Scientist: The target is a fucolectin tachylectin-4 pentraxin-1 domain-containing protein from Mytilus.

Target sequence: MLLVLLIHTTALLTAVAQHNLTRFGTATQSSNIGGGYAVYAIRPPISNDFSLKICSHTYVDHSSNKPAWWMFKFSFGYAYITNITIYYREGFARRMDGFKLCVANTSITPPVSDSCYEDPDPGLPNTTQTISFNQLGQYVIYFDSKGSKETSGRYDRPTVELCYVAIDGRFITIM

Starting antibody Fv, each chain numbered sequentially: VH: QVQLQESGPGLVAPSQSLSITCTVSGFSLTSYHVNWVRQPPGKGLEWLGMIKTSGKTYYNSALKSRLSISKDNSKSQVFLKMNSLHTDDTARYYCARGEDFWLGYWGQGTTLTVSS VL: DIVLTQSPASLSASVGETVTITCRASGNIDVYLAWYQQKQGKSPQLLVYYAKNLEDGVPSRFSGSGSGTQYSLKINSLQPDDFGSYYCQHAYSYPYTFGGGTKLEIK

Here is the predicted structure of the unmutated complex.
């Protein structure tokens, strides 16, 4: 009986709690338009639907070809990040072409020498997708420098439109 | 090469139902939303509703009890249905591709006359 | 629902003049506004999106401006092709709505 309890307790302890870490940080982005603030991507509801201004979105600057980015910083320092699920605005997967999703130790953009997932060619990415990282980081960065091929060219400049970013992992305190 | 084309009955009696089909080409209904807009003769534009890529629909508040929008992705068709027609529903009916929140590509429109 | 009030309802002008059309929203629409042109017997055409961005192929003599509840479309040096009707439309919330329109006529 004691050995069985110790085995069950050990199994419970080795089943390390994974947390949605999205609540434990702040968000910024390269630019804003209207009320599409970066913080919307870290607040409920968890949805791809942009019917009530629940998504962040950056400004499309036709006067420059600057990259577009969205950035999350943990308030408590570093976390061990297992998975990130992005909820990009529904119907606009074409704007995700060439995106990078990075776990980083600095706020530098473009992310340099950090672990990044890069959007594979060909085809349109899913607007909702889960990407595995399994690494320590302080920042999560969505980065797009390519832009998109819209049939009209209206959004041929880089833009970011994130409705929610779920960051799964566990707490790490490094002082 | 993006095209939208509306087809409908042309003339319908009051109290009957309207069914208009929007046939699209040059894009997929899994990648773009589609909106419906009408214009009574000599009057302005009125947004009727939309269907999103997911199939979720939104409607004009005043008309929502009479409107239904559906689609068939494999046939590249979007359907507008309106019940309990009045003579005030006489208008040109357009479908338009959503370019974000905006209507960048429009069909030619089809005229509906509601008359006894 | 957000109501868009366009003014003027109609406007007469000569080729070469500059005109301004306004669109007032009943509540804040935060630059979620577009302008459309409709020539007689034709489908509407998008001119301006996000209050100030020109659609591809729109001449630079068109410009949009505004924020909050007040928006304008300005047409410098009117050309014969510019006569027709103009509509604003918001997308701040559902339902989307159009303004009542402005008819621009040759003097």
């Amino acid at each position: 009986m004691l050995l069985v309890l110790l085995i069950h307790t050990t199994a419970l302890l080795t089943a390390v709690a994974q947390h949605n870490l999205t609540r434990f940080g702040t968000a910024t982005q390269s630019s804003n338009i209207g009320g599409g603030y970066a913080v919307y991507a870290i607040r409920p509801p968890i949805s791809n639907d942009f019917s009530l201004k629940i998504c962040s979105h950056t400004y499309v600057d036709h006067s420059s070809n600057k990259p577009a980015w969205w950035m999350f910083k943990f308030s408590f320092g570093y976390a061990y990040i297992t998975n990130i699920t992005i909820y990009y605005r529904e119907g606009f997967a074409r704007r995700m072409d060439g995106f990078k999703l990075c776990v980083a130790n600095t706020s530098i953009t473009p992310p340099v020498s950090d672990s990044c997932y890069e959007d594979p060619d060909p085809g349109l990415p899913n607007t909702t997708q889960t990407i595995s990282f399994n690494q320590l980081g302080q920042y999560v960065i969505y980065f797009d420098s390519k832009g998109s091929k819209e049939t009209s060219g209206r959004y041929d400049r880089p833009t970011v439109e994130l409705c929610y970013v779920a960051i799964d992992g566990r707490f790490i305190t490094i002082m | 090469q993006v095209q939208l084309q509306e087809s409908g009955p042309g003339l319908v009696a009051p109290s009957q139902s309207l069914s208009i089909t929007c046939t699209v080409s040059g894009f997929s209904l899994t990648s773009y939303h589609v909106n419906w807009v009408r214009q009574p003769p000599g009057k302005g534009l009125e947004w009727l509703g939309m269907i999103k890529t997911s199939g979720k629909t939104y409607y004009n508040s005043a008309l929502k009890s009479r409107l239904s929008i559906s689609k068939d992705n494999s046939k590249s068709q979007v359907f507008l249905k309106m019940n309990s027609l009045h003579t005030d529903d006489t208008a040109r009916y357009y479908c338009a591709r959503g370019e974000d929140f905006w209507l960048g590509y429009w069909g030619q429109g089809t005229t509906l006359t509601v008359s006894s | 629902d957000i109501v868009l009030t366009q003014s003027p309802a109609s406007l007469s002008a000569s080729v070469g003049e500059t005109v301004t059309i306004t669109c007032r929203a009943s509540g804040n629409i935060d630059v979620y506004l577009a302008w459309y042109q409709q020539k007689q017997g034709k489908s509407p055409q998008l001119l301006v999106y996000y209050a100030k961005n020109l659609e591809d192929g729109v001449p630079s003599r068109f410009s949009g401006s505004g924020s909050g509840t007040q928006y304008s479309l300005k047409i410098n040096s009117l050309q014969p092709d510019d006569f027709g009707s103009y509509y604003c439309q918001h997308a701040y919330s559902y339902p989307y709505t159009f303004g009542g329109g402005t008819k621009l006529e040759i003097k």

Colleague: All structures and binding outcomes here are computed predictions, not measurements.

Scientist: What happens to predicted binding if we go with heavy H33→V/K52→R/F101→Y?

Colleague: It gets weaker. In the starting design, heavy K52 forms a salt bridge with target D49, F101 rests against target F50 and R89, and H33 grazes target E90 to F92. The mutant has no reliable placement, so no single edit can be blamed. The start remains our template.

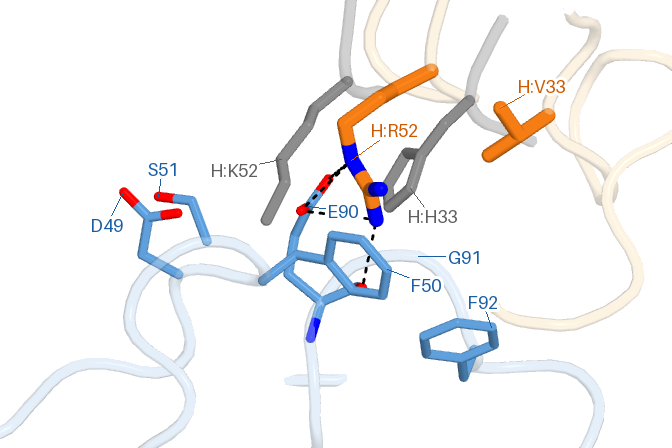
Heavy K52→R and H33→V near target D49, F50, E90 and F92, with old side chains gray, new ones orange and target residues blue. Dashes in these pictures mark polar contacts in a single prediction; the text follows the consensus of the predictions, so the two can differ.

Scientist: What would you expect light S93→D to do to binding, if anything?

Colleague: Probably strengthen it. The serine has no lasting contact, whereas aspartate forms a salt bridge with target K53. That charge pairing plausibly outweighs light Y92 losing its contact with the same lysine. This mutant becomes the template.

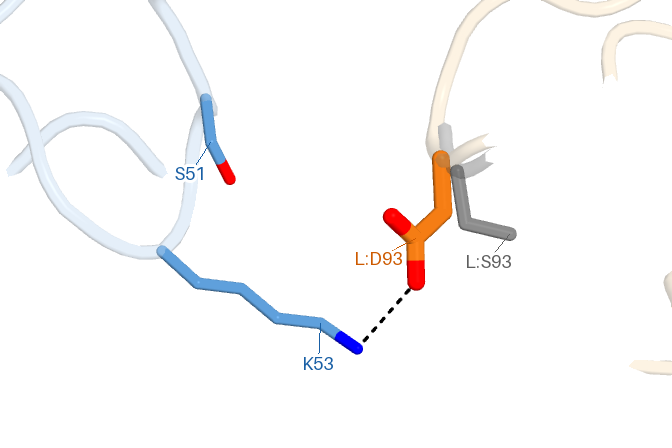
Light S93→D beside target S51 and K53.

Scientist: Verdict on heavy W102→F?

Colleague: Predicted to be strongly detrimental, so we keep tryptophan. It only brushes target Y155, yet with phenylalanine the complex has no dependable arrangement. The contacts don't explain so large a drop.

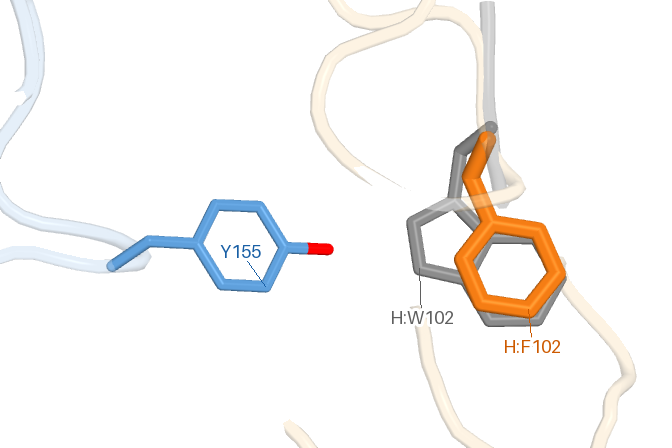
Heavy W102→F near target Y155.

Scientist: Is predicted binding lower or higher after heavy Y58→L/light Y50→F/light D93→N?

Colleague: Much lower. Heavy Y58 hydrogen-bonds to target D49, light Y50 does so to target H57, and light D93 pairs with target K53. The edits remove the hydroxyls and charge behind those bonds, and the binder's position becomes uncertain. Their effects can't be separated, and the template stays.

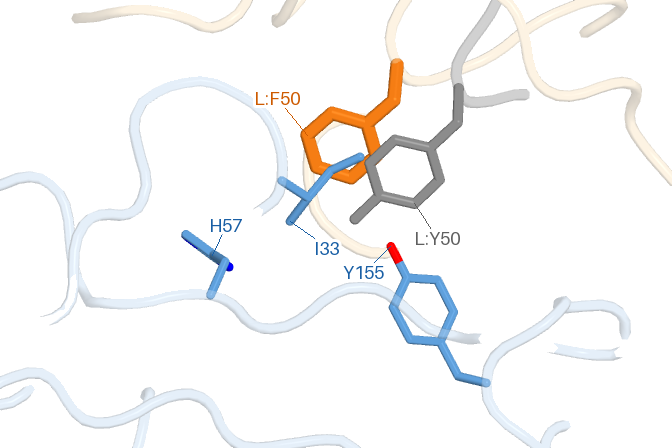
Light Y50→F among target I33, H57 and Y155.

Scientist: Is light Y32→R a neutral change for predicted binding?

Colleague: No, it's detrimental. The tyrosine lies against target L52 and H57 and hydrogen-bonds to the backbone of target G34. Arginine reaches the target's G35 backbone and F50 instead, and the binder shifts. Heavy S31 and Y32 gain contact with target E150, but heavy T53 and S54 lose hydrogen bonds to target E90. The ring seems to hold the binder in place better than a flexible, charged chain, so it stays.

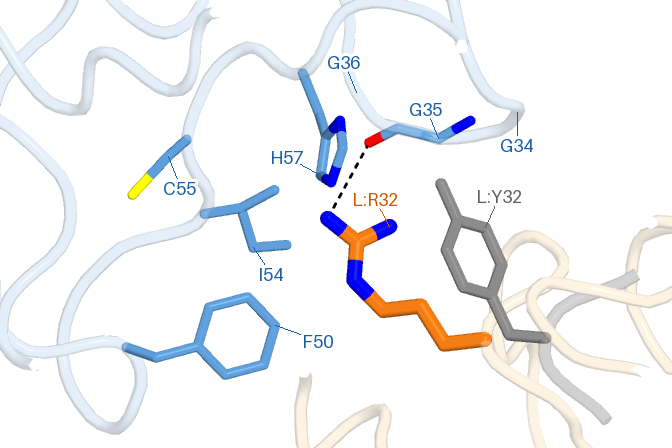
Light Y32→R near target G34, G35, F50 and H57.

Scientist: What does heavy R97→N/heavy D100→Y/light Y50→L do to predicted binding?

Colleague: It gets far weaker, with no trustworthy placement. In the template, heavy R97 hydrogen-bonds to target T151, light Y50 to target H57, and heavy D100 forms salt bridges with target R89 and R95. Removing an acid from beside those arginines looks costly, even with target E161 nearby, but this mutant doesn't isolate that effect. We keep none of it.

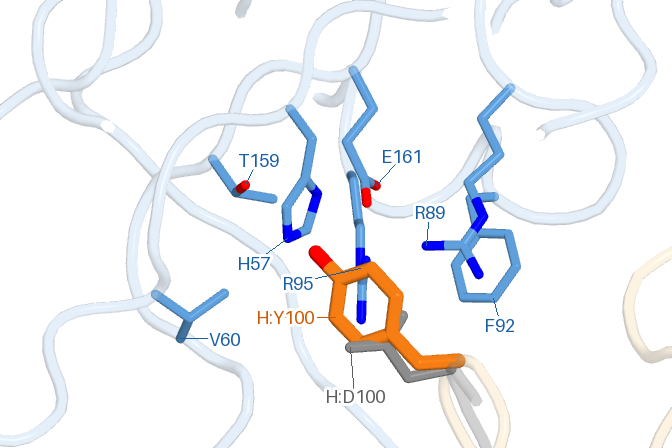
Heavy D100→Y, laid onto the template's pose, near target R89, F92, R95 and E161.

Scientist: How would you expect heavy Y58→E to affect binding?

Colleague: Probably weaken it greatly. The tyrosine both lies against target D49 and hydrogen-bonds to it, while the mutant gives no clear binding position. Glutamate offers neither ring nor donor hydroxyl, which may be the main loss, and its charge could also repel D49. The template is unchanged.

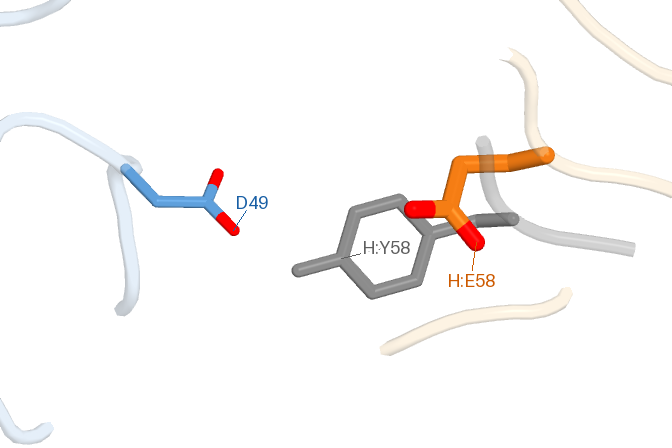
Heavy Y58→E beside target D49.

Scientist: Your verdict on heavy Y32→Q/Y58→Q/Y105→F?

Colleague: Strongly detrimental in the prediction, so it's set aside. In the template, heavy Y32 leans on target R94, Y105 touches target T151 and S152, and Y58 engages target D49. The mutant can't be placed reliably. Leucine, glutamate and glutamine at heavy 58 all appear in much poorer mutants, suggesting tyrosine matters there, though only glutamate is tested alone.

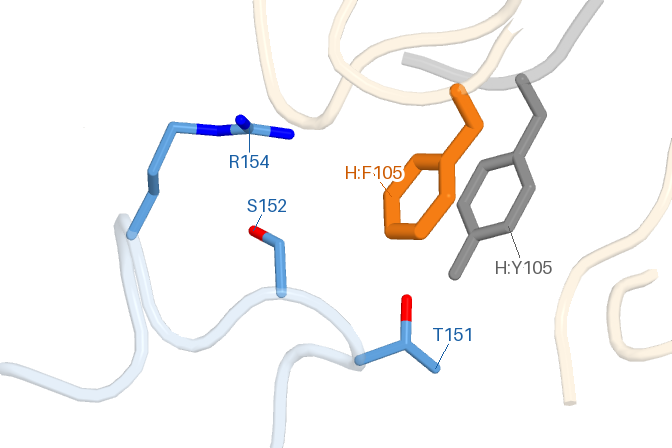
Heavy Y105→F near target T151, S152 and R154.

Scientist: Does predicted binding end up lower or higher with heavy H33→Y?

Colleague: Higher. Histidine simply rests against target E90, while tyrosine hydrogen-bonds to target R89 and meets the ring of target F92. A longer aromatic with a polar tip seems to suit this mixed patch. Heavy E99 also gains a salt bridge with target R154, although heavy S54 loses a hydrogen bond to E90. This is the new template.

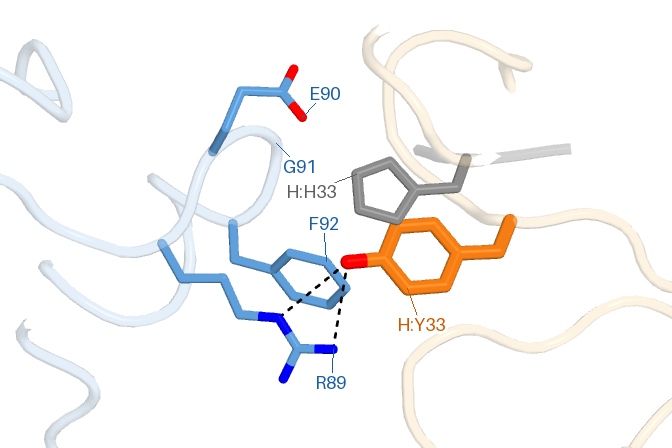
Heavy H33→Y beside target R89, E90, G91 and F92.

Scientist: Is light Y49→N neutral as far as predicted binding goes?

Colleague: Yes, about neutral. This framework tyrosine hydrogen-bonds to target H62 and lies against it and target R154; the shorter asparagine hardly reaches either. Heavy E99's salt bridge goes too, but light Y32 gains contact with target G35, and light Y50 with target I33, perhaps compensating. The template keeps tyrosine.

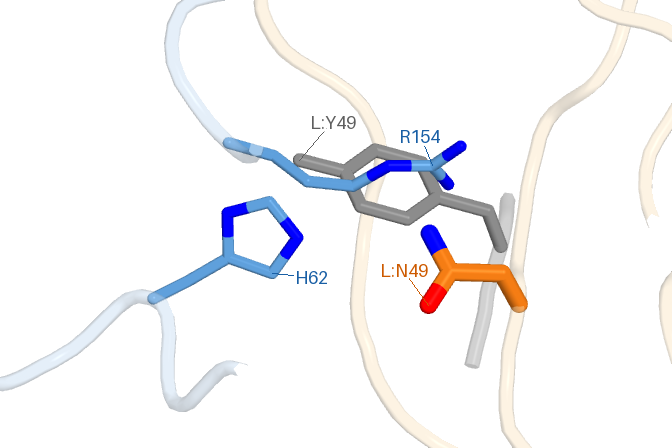
Light Y49→N near target H62 and R154.

Scientist: What happens to predicted binding with heavy T53→V/E99→D/W102→F?

Colleague: It gets weaker. Valine still touches target G91 but lacks the hydroxyl that bonds threonine to target E90. Aspartate keeps the salt bridge with target R154 while losing contact with target Y155, which heavy 102 still only skims. The lost hydrogen bond is a plausible cause, but W102→F is also suspect. The template stands.

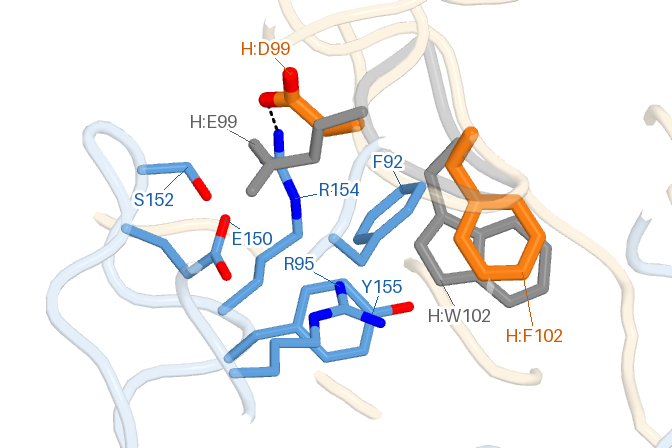
Heavy E99→D and W102→F near target R154 and Y155.

Scientist: What do you expect from heavy S31→T/Y32→R/W102→F?

Colleague: Probably little change in binding. Threonine, like serine, only grazes target G91 and R94. Arginine keeps tyrosine's contact with R94 and adds a hydrogen bond to target T151, but brings positive charges together. Heavy Y33 gains hydrogen bonds to target E90, and light Y49 loses its bond to target H62. Phenylalanine at heavy 102 remains peripheral and is tolerated here, so its cost seems to depend on context. We stay with the template.

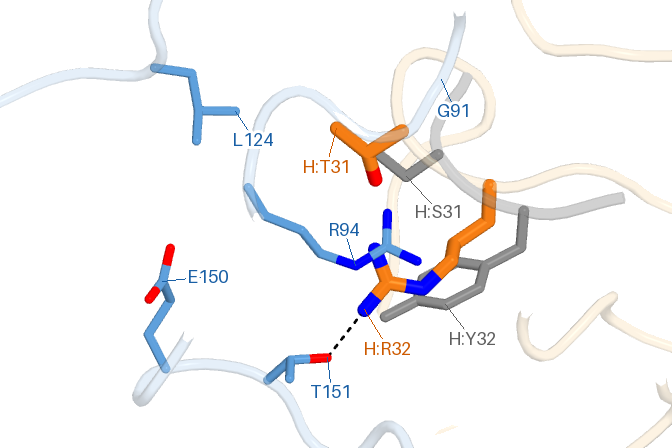
Heavy Y32→R and S31→T near target G91, R94 and T151.

Scientist: And the verdict on heavy G98→F/heavy G104→D/light D30→Y?

Colleague: Predicted to be beneficial. Heavy G104 hardly reaches target R154, whereas aspartate forms a salt bridge with it. Heavy 98 goes from no lasting contact to brushing target R89. Light Y30 keeps the aspartate's contact with target G34 but not with I33. Heavy Y33 gains hydrogen bonds to target E90, while light Y32 loses one to target H57. The salt bridge is an appealing explanation, but no edit is isolated, and all three enter the template.

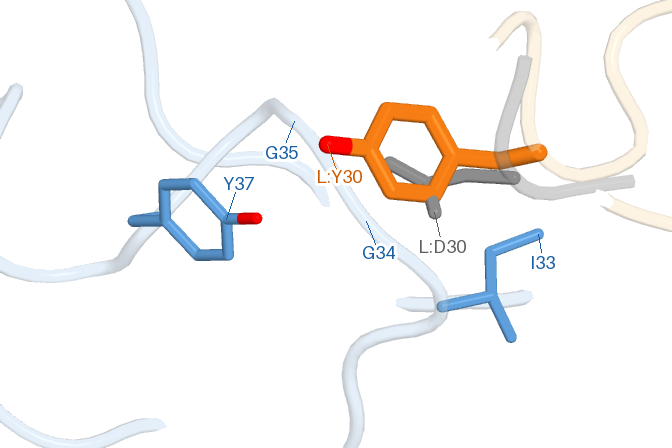
Light D30→Y beside target I33, G34, G35 and Y37.

Scientist: Is predicted binding lower or higher after light V31→W?

Colleague: Neither; essentially the same. Both side chains sit against target I33, so the extra bulk finds no new partner. Light N53 loses a hydrogen bond to target H62, and light Y92 its contact with target K53. Valine stays.

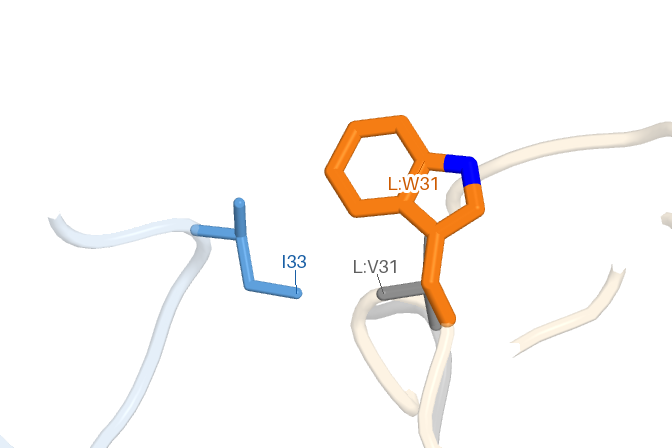
Light V31→W beside target I33.

Scientist: Which design is best overall?

Colleague: The template carrying heavy H33→Y/G98→F/G104→D and light D30→Y/S93→D. It is predicted to bind far better than the start, with a confidently modelled interface.

Its sequence: VH: QVQLQESGPGLVAPSQSLSITCTVSGFSLTSYYVNWVRQPPGKGLEWLGMIKTSGKTYYNSALKSRLSISKDNSKSQVFLKMNSLHTDDTARYYCARFEDFWLDYWGQGTTLTVSS VL: DIVLTQSPASLSASVGETVTITCRASGNIYVYLAWYQQKQGKSPQLLVYYAKNLEDGVPSRFSGSGSGTQYSLKINSLQPDDFGSYYCQHAYDYPYTFGGGTKLEIK

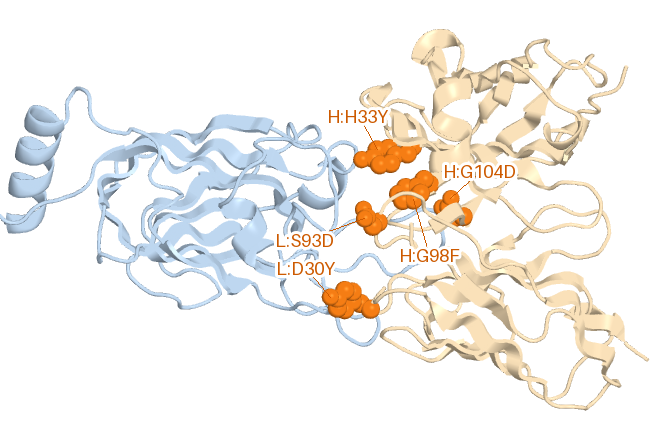
The whole final complex, with the target pale blue, the binder pale orange and side chains that differ from the start as orange spheres.

Scientist: So what does this target want from a binder?

Colleague: The predictions favor matching the charges across its loop-rich site. Acids at light 93, heavy 100 and heavy 104 meet target K53, R89/R95 and R154 respectively, and heavy E99 ends up paired with target R94. Lysines at heavy 52 and 56 meet target D49. Of these pairings, only light D93 is tested by a single edit.

They also favor aromatic rings and well-placed hydroxyls: tyrosine at heavy 33 for target E90 and F92, at heavy 58 for target D49, and at light 32 for target G34, L52 and H57. In the final model, light Y50 bonds to target H57, heavy T53 bonds to target E90, and heavy F101 sits against target F50, L52 and H57.

They argue against replacing heavy Y58 or light Y32 with charged side chains, or stripping several polar contacts at once. Shrinking heavy W102 is risky despite its slight contact. Light 31 and 49 appear more tolerant, though the edits tried there bring no predicted gain.